The target is an Activator of Hsp90 ATPase homologue 1/2-like C-terminal domain-containing protein from Burkholderiaceae, and the sequence used here may cover only one domain. The site is the face of a β-sheet, together with a neighbouring helix and loop, and it presents a mixture of hydrophobic, polar and charged side chains.

Target sequence: MTLQTVRVSKVLPASRDEVFDAWLDPDGMCEWMLPGTVKQCDVMLEPRVGGRFHIFMKSAGADYVHTGEYLVMDRPSKLAFTWLSSRMDQQRTLVTIELFERGEQQCELVLTHERVPADHSARGLGVGWNQMLEKLREHFTRSHNDASARDDIATGNARK

The starting design is a 63-residue minibinder that lays two helices against this site.

Starting sequence: SSSEEEEEAYTRRLFVEMIARRERREARARARGERVPNPPSREELLRQYRIFRREVRAMLRQQ

Here is the predicted structure of the unmutated complex.
């Protein structure tokens, strides 16, 4: 069995703390962990080293379950966990999230997915991660716009 | 065996909790006026459980 590594990255308009915490917020994750034709996502997680997570994804043609165990939780810079699904013949793969400060309210997220079976398209996996990270970027864009509007209203600076 | 019983109990509890969380999330969305999916039929829920059970058991047995 040949194993491959997939790496994707994205600059997000949020602090490392906010991005780190988004990976451990089950209700929030249901809004951005929606790759491809996935329309609904359920997340259960225990946010601690040795804790487990379970993600149920419902798509038009099939349902998927991803499971794993947290190995590293170095808030706010690094999160690592195993990643299993039947689509990878239950191969125990490894996902590492590293977060780098890129200025005020900017963070670069680097995702490295190791031990991916070669017969499961590494290109398709990278596309899925990129789709989810773009939704995460959009999530933070909306959240910060909403917070700014609330602050303007509270201070009397709201535009009419 | 007792190990298999513990696995099954854990898996069932976890799935029930996941569905409960889904239902709470959908109730909040409905209260905001958002469209949410119809509840799954019993047959569909059992199908989801079988997939879930298979994957969770596979994870537990990778020790």
């Amino acid at each position: 069995m040949t194993l491959q590594t997939v790496r994707v990255s994205k600059v997000l308009p949020a602090s490392r703390d906010e991005v780190f915490d988004a990976w451990l917020d089950p209700d929030g994750m249901c809004e951005w962990m929606l790759p491809g034709t996935v329309k609904q996502c359920d997340v259960m997680l225990e946010p601690r080293v040795g804790g487990r997570f379970h993600i149920f994804m419902k798509s038009a043609g099939a349902d998927y379950v991803h499971t794993g165990e947290y190995l590293v939780m170095d808030r706010p810079s690094k999160l690592a966990f195993t990643w299993l699904s039947s689509r990878m013949d239950q191969q125990r793969t490894l996902v590492t999230i590293e977060l780098f400060e890129r200025g005020e309210q900017q963070c670069e997220l680097v995702l490295t997915h190791e031990r991916v079976p070669a017969d499961h398209s590494a290109r398709g996996l990278g596309v899925g991660w990129n789709q989810m990270l773009e939704k995460l970027r959009e999530h933070f864009t909306r959240s910060h716009n909403d917070a700014s509007a609330r602050d303007d209203i509270a201070t009397g600076n709201a535009r009419k | 065996s007792s190990s298999e019983e513990e696995e099954e109990a854990y898996t069932r509890r976890l799935f029930v909790e996941m569905i409960a969380r889904r239902e709470r999330r959908e109730a909040r969305a409905r209260a905001r006026g958002e469209r949410v999916p119809n509840p799954p039929s019993r047959e569909e829920l059992l199908r989801q459980y079988r997939i879930f059970r298979r994957e969770v058991r596979a994870m537990l047995r990778q020790q």

All structures and outcomes described here are computed predictions, and none is an experimental measurement. Each variant is made from the baseline, meaning the best design up to that point, and is compared with it.

## Variant 1: L14I+R22L+R25E

Against the baseline, L14I+R22L+R25E is predicted to bind far more weakly and is discarded. In the binder's first helix, Leu14 rests on target Met44 and His54, while Arg22 and Arg25 both form salt bridges with target Asp42. Binder Arg25 also touches target Cys30 and hydrogen-bonds to the backbone of Cys41. The variant cannot be placed reliably on the target. Removing both positive charges and adding a carboxylate near Asp42 is a plausible cause, although no mutation is isolated.

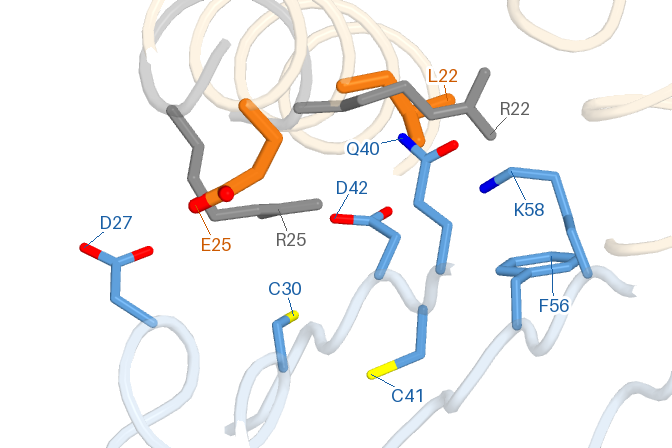
R25E and R22L near target Asp27, Cys30, Cys41 and Asp42, with old side chains in gray, new ones in orange and target residues in blue. In every panel, a dashed line is a polar contact in that particular model; the text counts only contacts that most of the models share.

## Variant 2: Y10T+R22W

With Y10T+R22W, predicted affinity worsens sharply, and the starting design is kept. Binder Tyr10 originally only grazes target Arg52 and His54, whereas binder Arg22 pairs with target Asp42. No dependable bound arrangement emerges for the variant. A bulky, neutral tryptophan cannot replace the salt bridge, which may explain the loss, but the smaller side chain at position 10 could contribute.

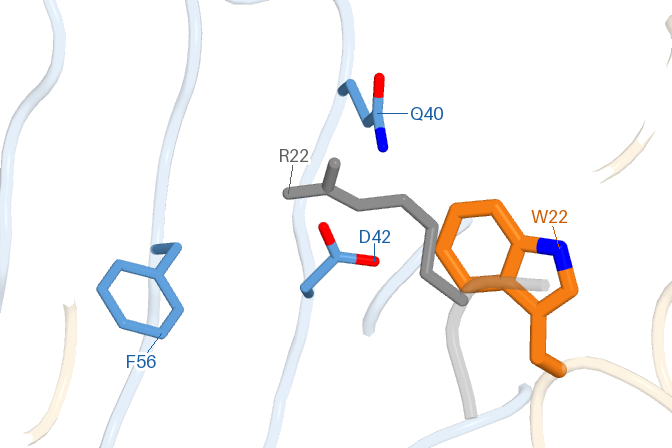
R22W beside target Gln40, Asp42 and Phe56.

## Variant 3: M18E

Variant M18E has much lower computed affinity than the baseline and is dropped. Binder Met18 lies against target Asp42, Met44 and Phe56. The variant's position on the target is uncertain, but in the original arrangement glutamate would put a charge against two hydrophobic side chains and beside another acid. The cost of shedding water, together with repulsion, probably accounts for the result.

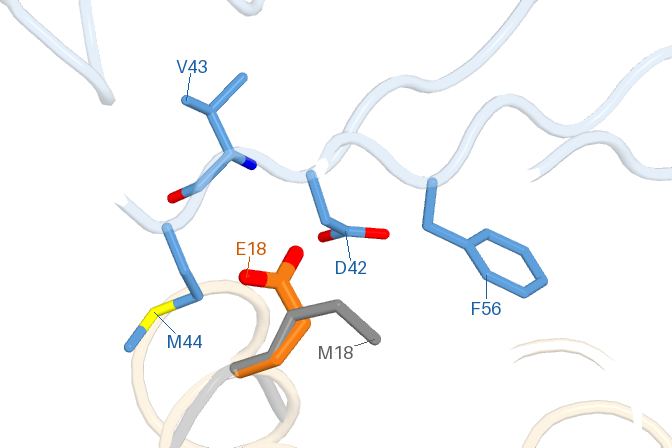
M18E superimposed on the earlier design's pose, with target Asp42, Val43, Met44 and Phe56.

## Variant 4: R21K+I51L

Predicted affinity after R21K+I51L is improved, and this variant becomes the baseline. Binder Lys21 keeps the arginine's salt bridge to target Asp27, gives up contact with Pro26 and adds a hydrogen bond to the Val43 backbone. In the binder's second helix, Ile51 scarcely reaches target Asp63 and Val65, whereas Leu51 settles against both and against Tyr64. Nearby, binder Glu55 gains packing with target Gln90 and loses a hydrogen bond to Ser86. Leucine branches farther from the backbone and may fit the sheet better, but either mutation could supply the gain.

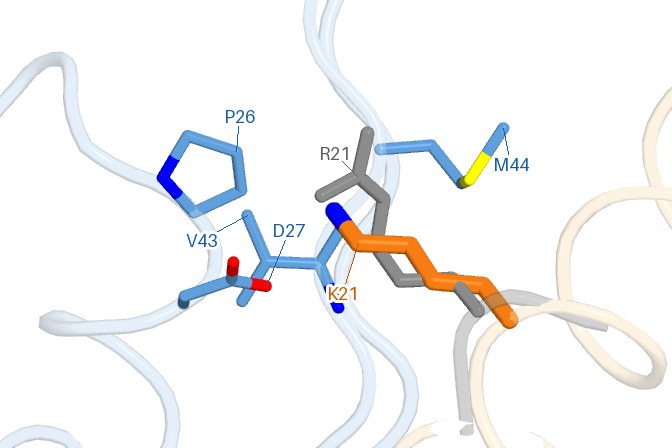
R21K among target Pro26, Asp27, Val43 and Met44.

## Variant 5: Q48N

The Q48N mutation is predicted to hurt binding and is not retained. Like the glutamine, binder Asn48 lies against target Phe56, and it adds a hydrogen bond to Lys58. Binder Phe52 gains contact with target Phe56 and Val65, but binder Leu51 leaves target Tyr64, and binder Glu55 trades its packing on target Gln90 for a hydrogen bond to Ser86. These mixed changes do not clearly explain the decline.

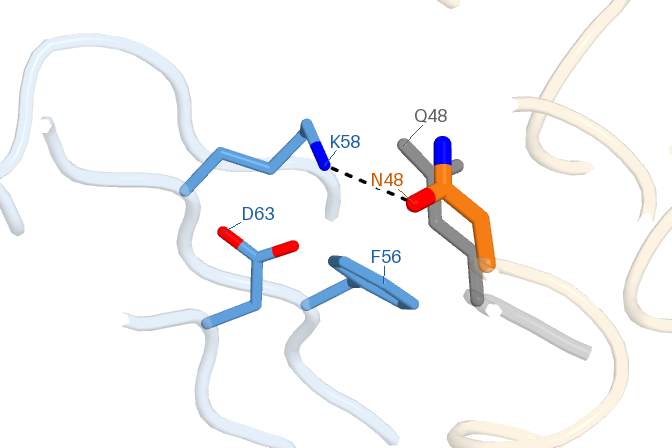
Q48N with target Phe56, Lys58 and Asp63.

## Variant 6: E55V

The E55V variant's affinity is estimated to be higher than that of the baseline, so the mutation is carried forward. Binder Glu55 contacts target Val65, Ser86 and Gln90, with a hydrogen bond to the last, and valine keeps only the packing against Val65 and Ser86. Elsewhere, binder Tyr10 gains a hydrogen bond to target Arg52, binder Phe52 meets target Val65, and binder Lys21 loses its salt bridge. A compact nonpolar group is probably easier to bury against Val65 than a carboxylate, even at the price of a hydrogen bond.

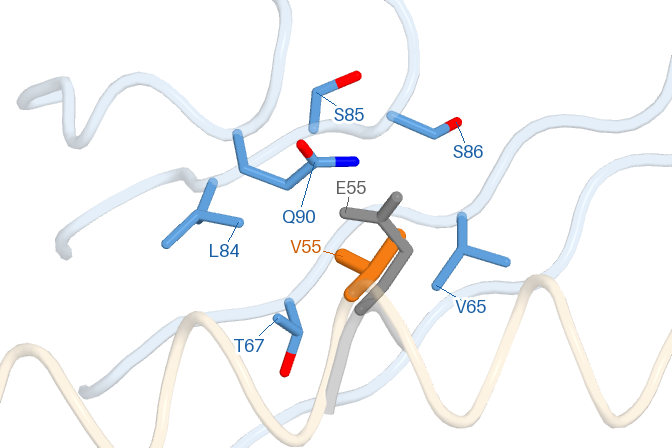
E55V near target Val65, Leu84, Ser86 and Gln90.

## Variant 7: Q62V

Q62V and the baseline are equivalent in predicted binding, so the glutamine stays. Binder Gln62 hydrogen-bonds to the backbone of target Gln90, while valine instead leans on Arg92. Binder Met59 also picks up target His54 and Gly68. The added packing may offset the lost polar contact.

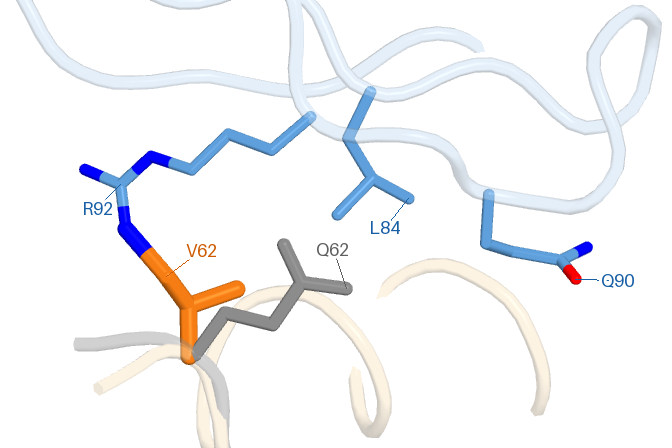
Q62V beside target Leu84, Gln90 and Arg92.

## Variant 8: E26D+P37L+Q48E

With E26D+P37L+Q48E, computed affinity is maintained, and the baseline stands. Binder position 26 only brushes target Gln40 with either acid. In the binder's loop, Leu37 reaches target Lys39, Gln40 and Lys58, where proline makes only a glancing contact with Gln40. Binder Glu48 stays on target Phe56 and forms a salt bridge with Lys58, but it also sits near the negative Asp63. That repulsion could cancel some of the benefit, although the three effects cannot be separated.

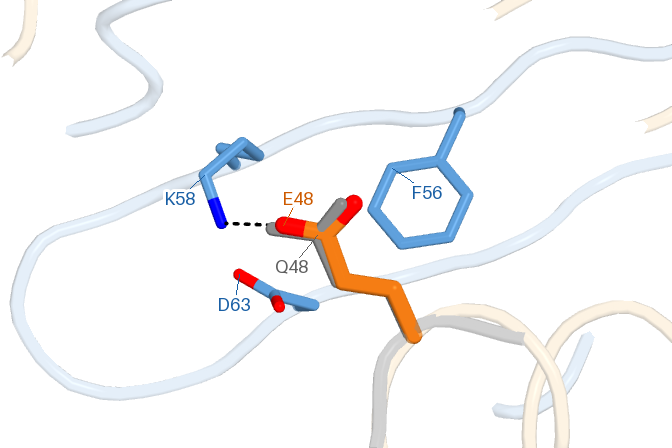
Q48E with target Phe56, Lys58 and Asp63.

## Variant 9: V55P+Q62L

Variant V55P+Q62L falls far below the baseline in predicted affinity and is set aside. Binder Pro55 keeps the valine's contact with target Val65 but loses Ser86, and binder Leu51 slips off target Tyr64. Binder Leu62 exchanges the hydrogen bond to target Gln90 for packing on Arg92, as valine does without penalty in variant 7. Proline is therefore the likelier cause, since it lacks a backbone amide hydrogen and may distort the second helix.

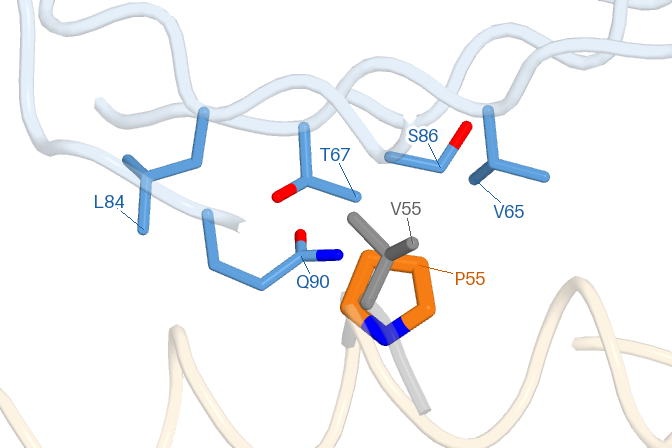
V55P near target Val65, Thr67, Ser86 and Gln90.

## Variant 10: E34K

Modelled affinity after E34K is essentially unchanged, and the mutation is not adopted. Neither glutamate nor lysine at this binder loop position makes lasting contact with the target, which probably explains why charge reversal is tolerated. A hydrogen bond appears between binder Glu26 and target Gln40 without evident benefit.

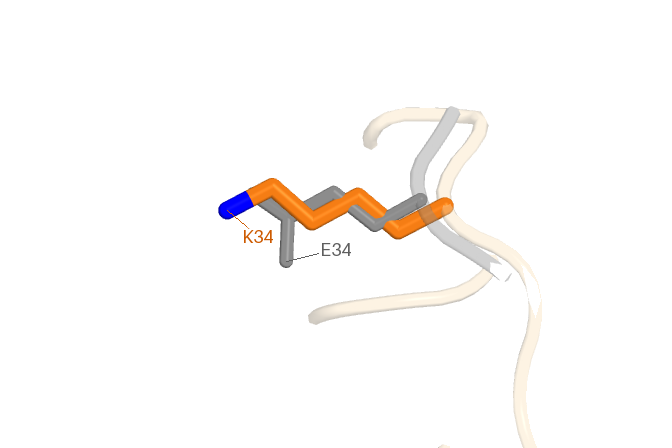
E34K, with no target residue close enough to be drawn.

## Variant 11: R25H+E26P+L51W

The R25H+E26P+L51W combination is predicted to hurt binding severely and is rejected. In the baseline, binder Arg25 engages target Cys30, Cys41 and Asp42, binder Glu26 skims target Gln40, and binder Leu51 covers target Asp63, Tyr64 and Val65. The variant has no reliable bound structure, and each mutation is a possible cause. Histidine is shorter than arginine and mostly neutral, proline can disrupt the first helix, and tryptophan may be too large for the leucine's place.

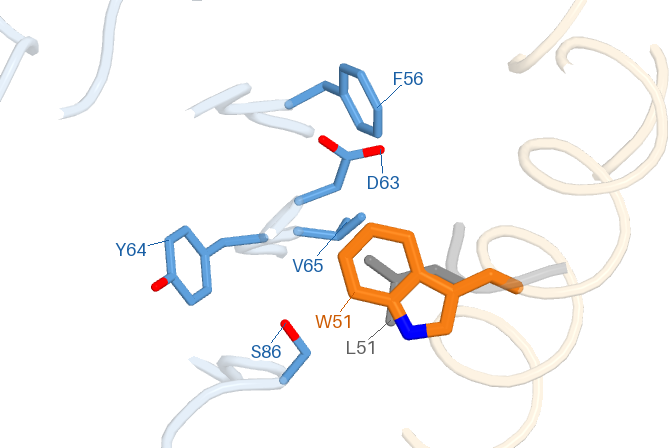
L51W with target Phe56, Asp63, Tyr64 and Val65.

## Variant 12: Q63E

The Q63E variant's affinity is estimated to be close to that of the baseline, which is retained. The binder's terminal Gln63 hydrogen-bonds to target Glu69, whereas glutamate makes only marginal contact with Glu69 and Arg92. Binder Ala58 loses target Gln90, while binder Lys21 regains its salt bridge with target Asp27. The terminal hydrogen bond seems to be either minor or readily compensated.

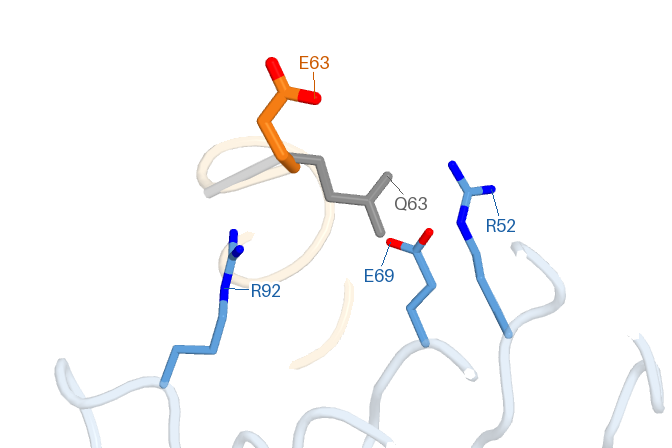
Q63E near target Arg52, Glu69 and Arg92.

## Variant 13: L14P+V55Y

Relative to the baseline, L14P+V55Y is predicted to bind more weakly and is not kept. Binder Leu14 rests on target His54, but proline loses that contact and hardly reaches Met44. Binder Tyr55 spreads beyond the valine's partners, target Val65 and Ser86, onto Leu84, Ser85, Asp89 and Gln90. A proline in the first helix may outweigh this wider footprint, although the tyrosine is not tested alone and could itself be unfavorable.

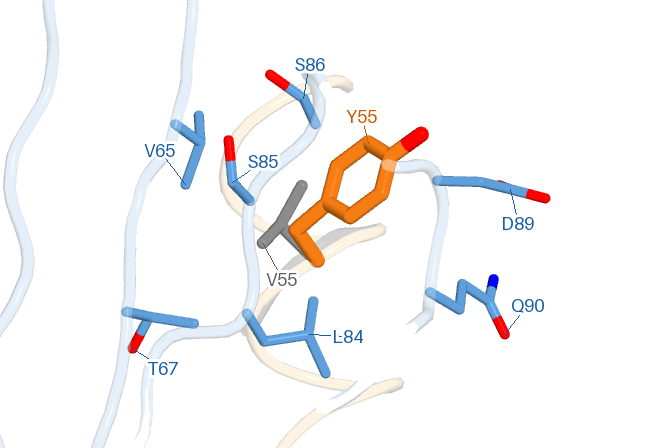
V55Y among target Val65, Leu84, Ser86, Asp89 and Gln90.

## Variant 14: L14F+A58Q

With L14F+A58Q, predicted affinity holds steady, and neither mutation is carried forward. Binder Phe14 keeps the contact with target His54 and adds Met44, while binder Gln58 lies against target Leu84 in place of the alanine's contact with Gln90. Binder Gln62 also loses its hydrogen bond to that residue's backbone. Position 14 appears to have room for a larger hydrophobic group, though opposing effects may be cancelling.

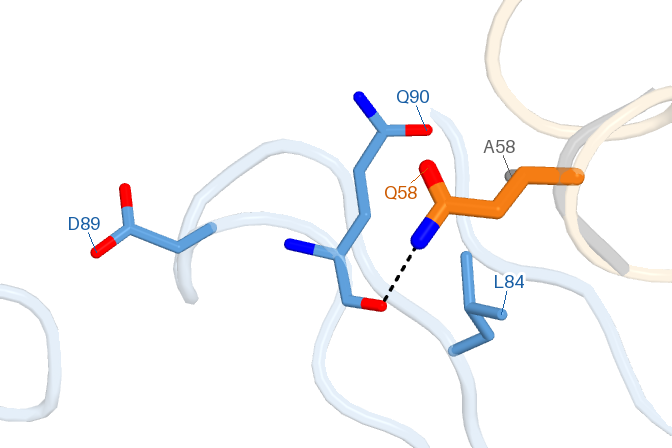
A58Q beside target Leu84, Asp89 and Gln90.

## Variant 15: E7R

Variant E7R is similar to the baseline in computed affinity and does not replace it. Binder position 7 has no persistent target partner with either charge. Binder Tyr10 switches its hydrogen bond from target Arg52 to His54, and the bridge between binder Lys21 and target Asp27 returns. That bridge reappears in several neutral variants, suggesting that it is not decisive.

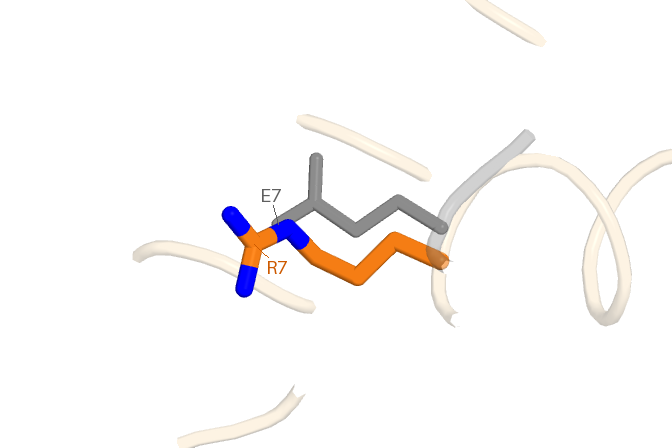
E7R, with no target residue near enough to be shown.

## Variant 16: R22A+L60R+Q63T

Predicted affinity after R22A+L60R+Q63T is greatly reduced, and the baseline is unchanged. Binder Ala22 loses the arginine's salt bridge and scarcely reaches target Asp42. Binder Arg60 gives up the leucine's faint contact with target Arg52, and binder Thr63 loses the hydrogen bond to target Glu69. Because that hydrogen bond is dispensable in variant 12, removal of Arg22 is the leading explanation. This agrees with variants 1 and 2, although Arg22 is never mutated alone.

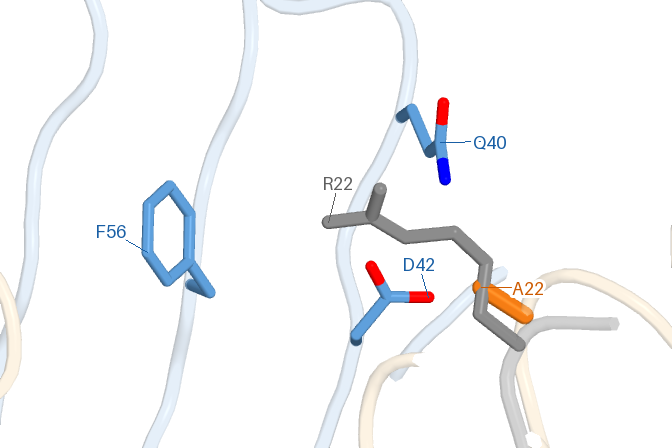
R22A with target Gln40, Asp42 and Phe56.

## Variant 17: S3R+L14V+Q48E

The S3R+L14V+Q48E combination is predicted to help binding and becomes the baseline. Binder position 3 makes no stable target contact before or after. Binder Val14 touches target Met44 as well as the leucine's partner, His54. One turn away, binder Tyr10 now packs against target Arg52 and His54 and moves its hydrogen bond to the histidine. Binder Glu48 keeps target Phe56 and gains a salt bridge to Lys58, again near Asp63. Meanwhile, binder Met18 and Leu51 lose contact with target Phe56 and Tyr64, respectively. Q48E also occurs in the neutral variant 8, so repacking around Val14 is an attractive explanation, but no single mutation can be credited.

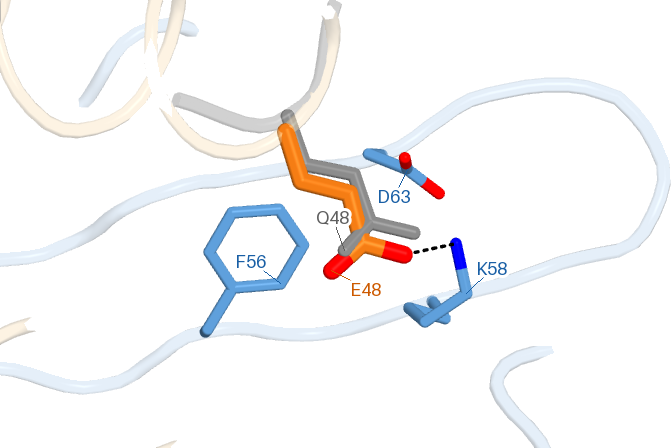
Q48E beside target Phe56, Lys58 and Asp63.

## The resulting design and what the target favors

The best design is variant 17, which carries S3R+L14V+R21K+Q48E+I51L+E55V relative to the starting design and is predicted to bind far more strongly, with a confidently modelled interface.

Final sequence: SSREEEEEAYTRRVFVEMIAKRERREARARARGERVPNPPSREELLREYRLFRRVVRAMLRQQ

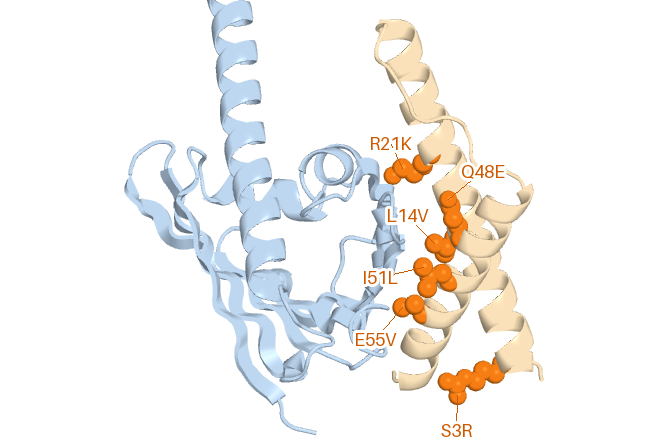
The final complex, with the target in pale blue, the binder in pale orange and side chains that differ from the start as orange spheres.

On the binder's first helix, the predictions favor arginines at positions 22 and 25 to pair with target Asp42, next to a nonpolar patch in which binder Val14 and Met18 cover target Met44 and His54. Binder Tyr10 extends this patch over target Arg52 and His54, and binder Lys21 reaches target Asp27 and the Val43 backbone.

On the second helix, they favor hydrophobic side chains along the sheet. Binder Leu51 and Val55 meet target Val65, while binder Phe52, Val56 and Met59, none of which is varied, together cover target Arg52, His54, Phe56, Thr67 and Leu84. At binder position 48, glutamine or glutamate is accommodated beside target Phe56 and Lys58. Binder positions 7, 34, 62 and 63 accept the single substitutions tried with little effect.

The predictions disfavor an acid at binder position 18 and asparagine at 48, and they prefer valine to glutamate at 55. Combined mutations also argue against removing either arginine that faces target Asp42, and against placing proline within either helix.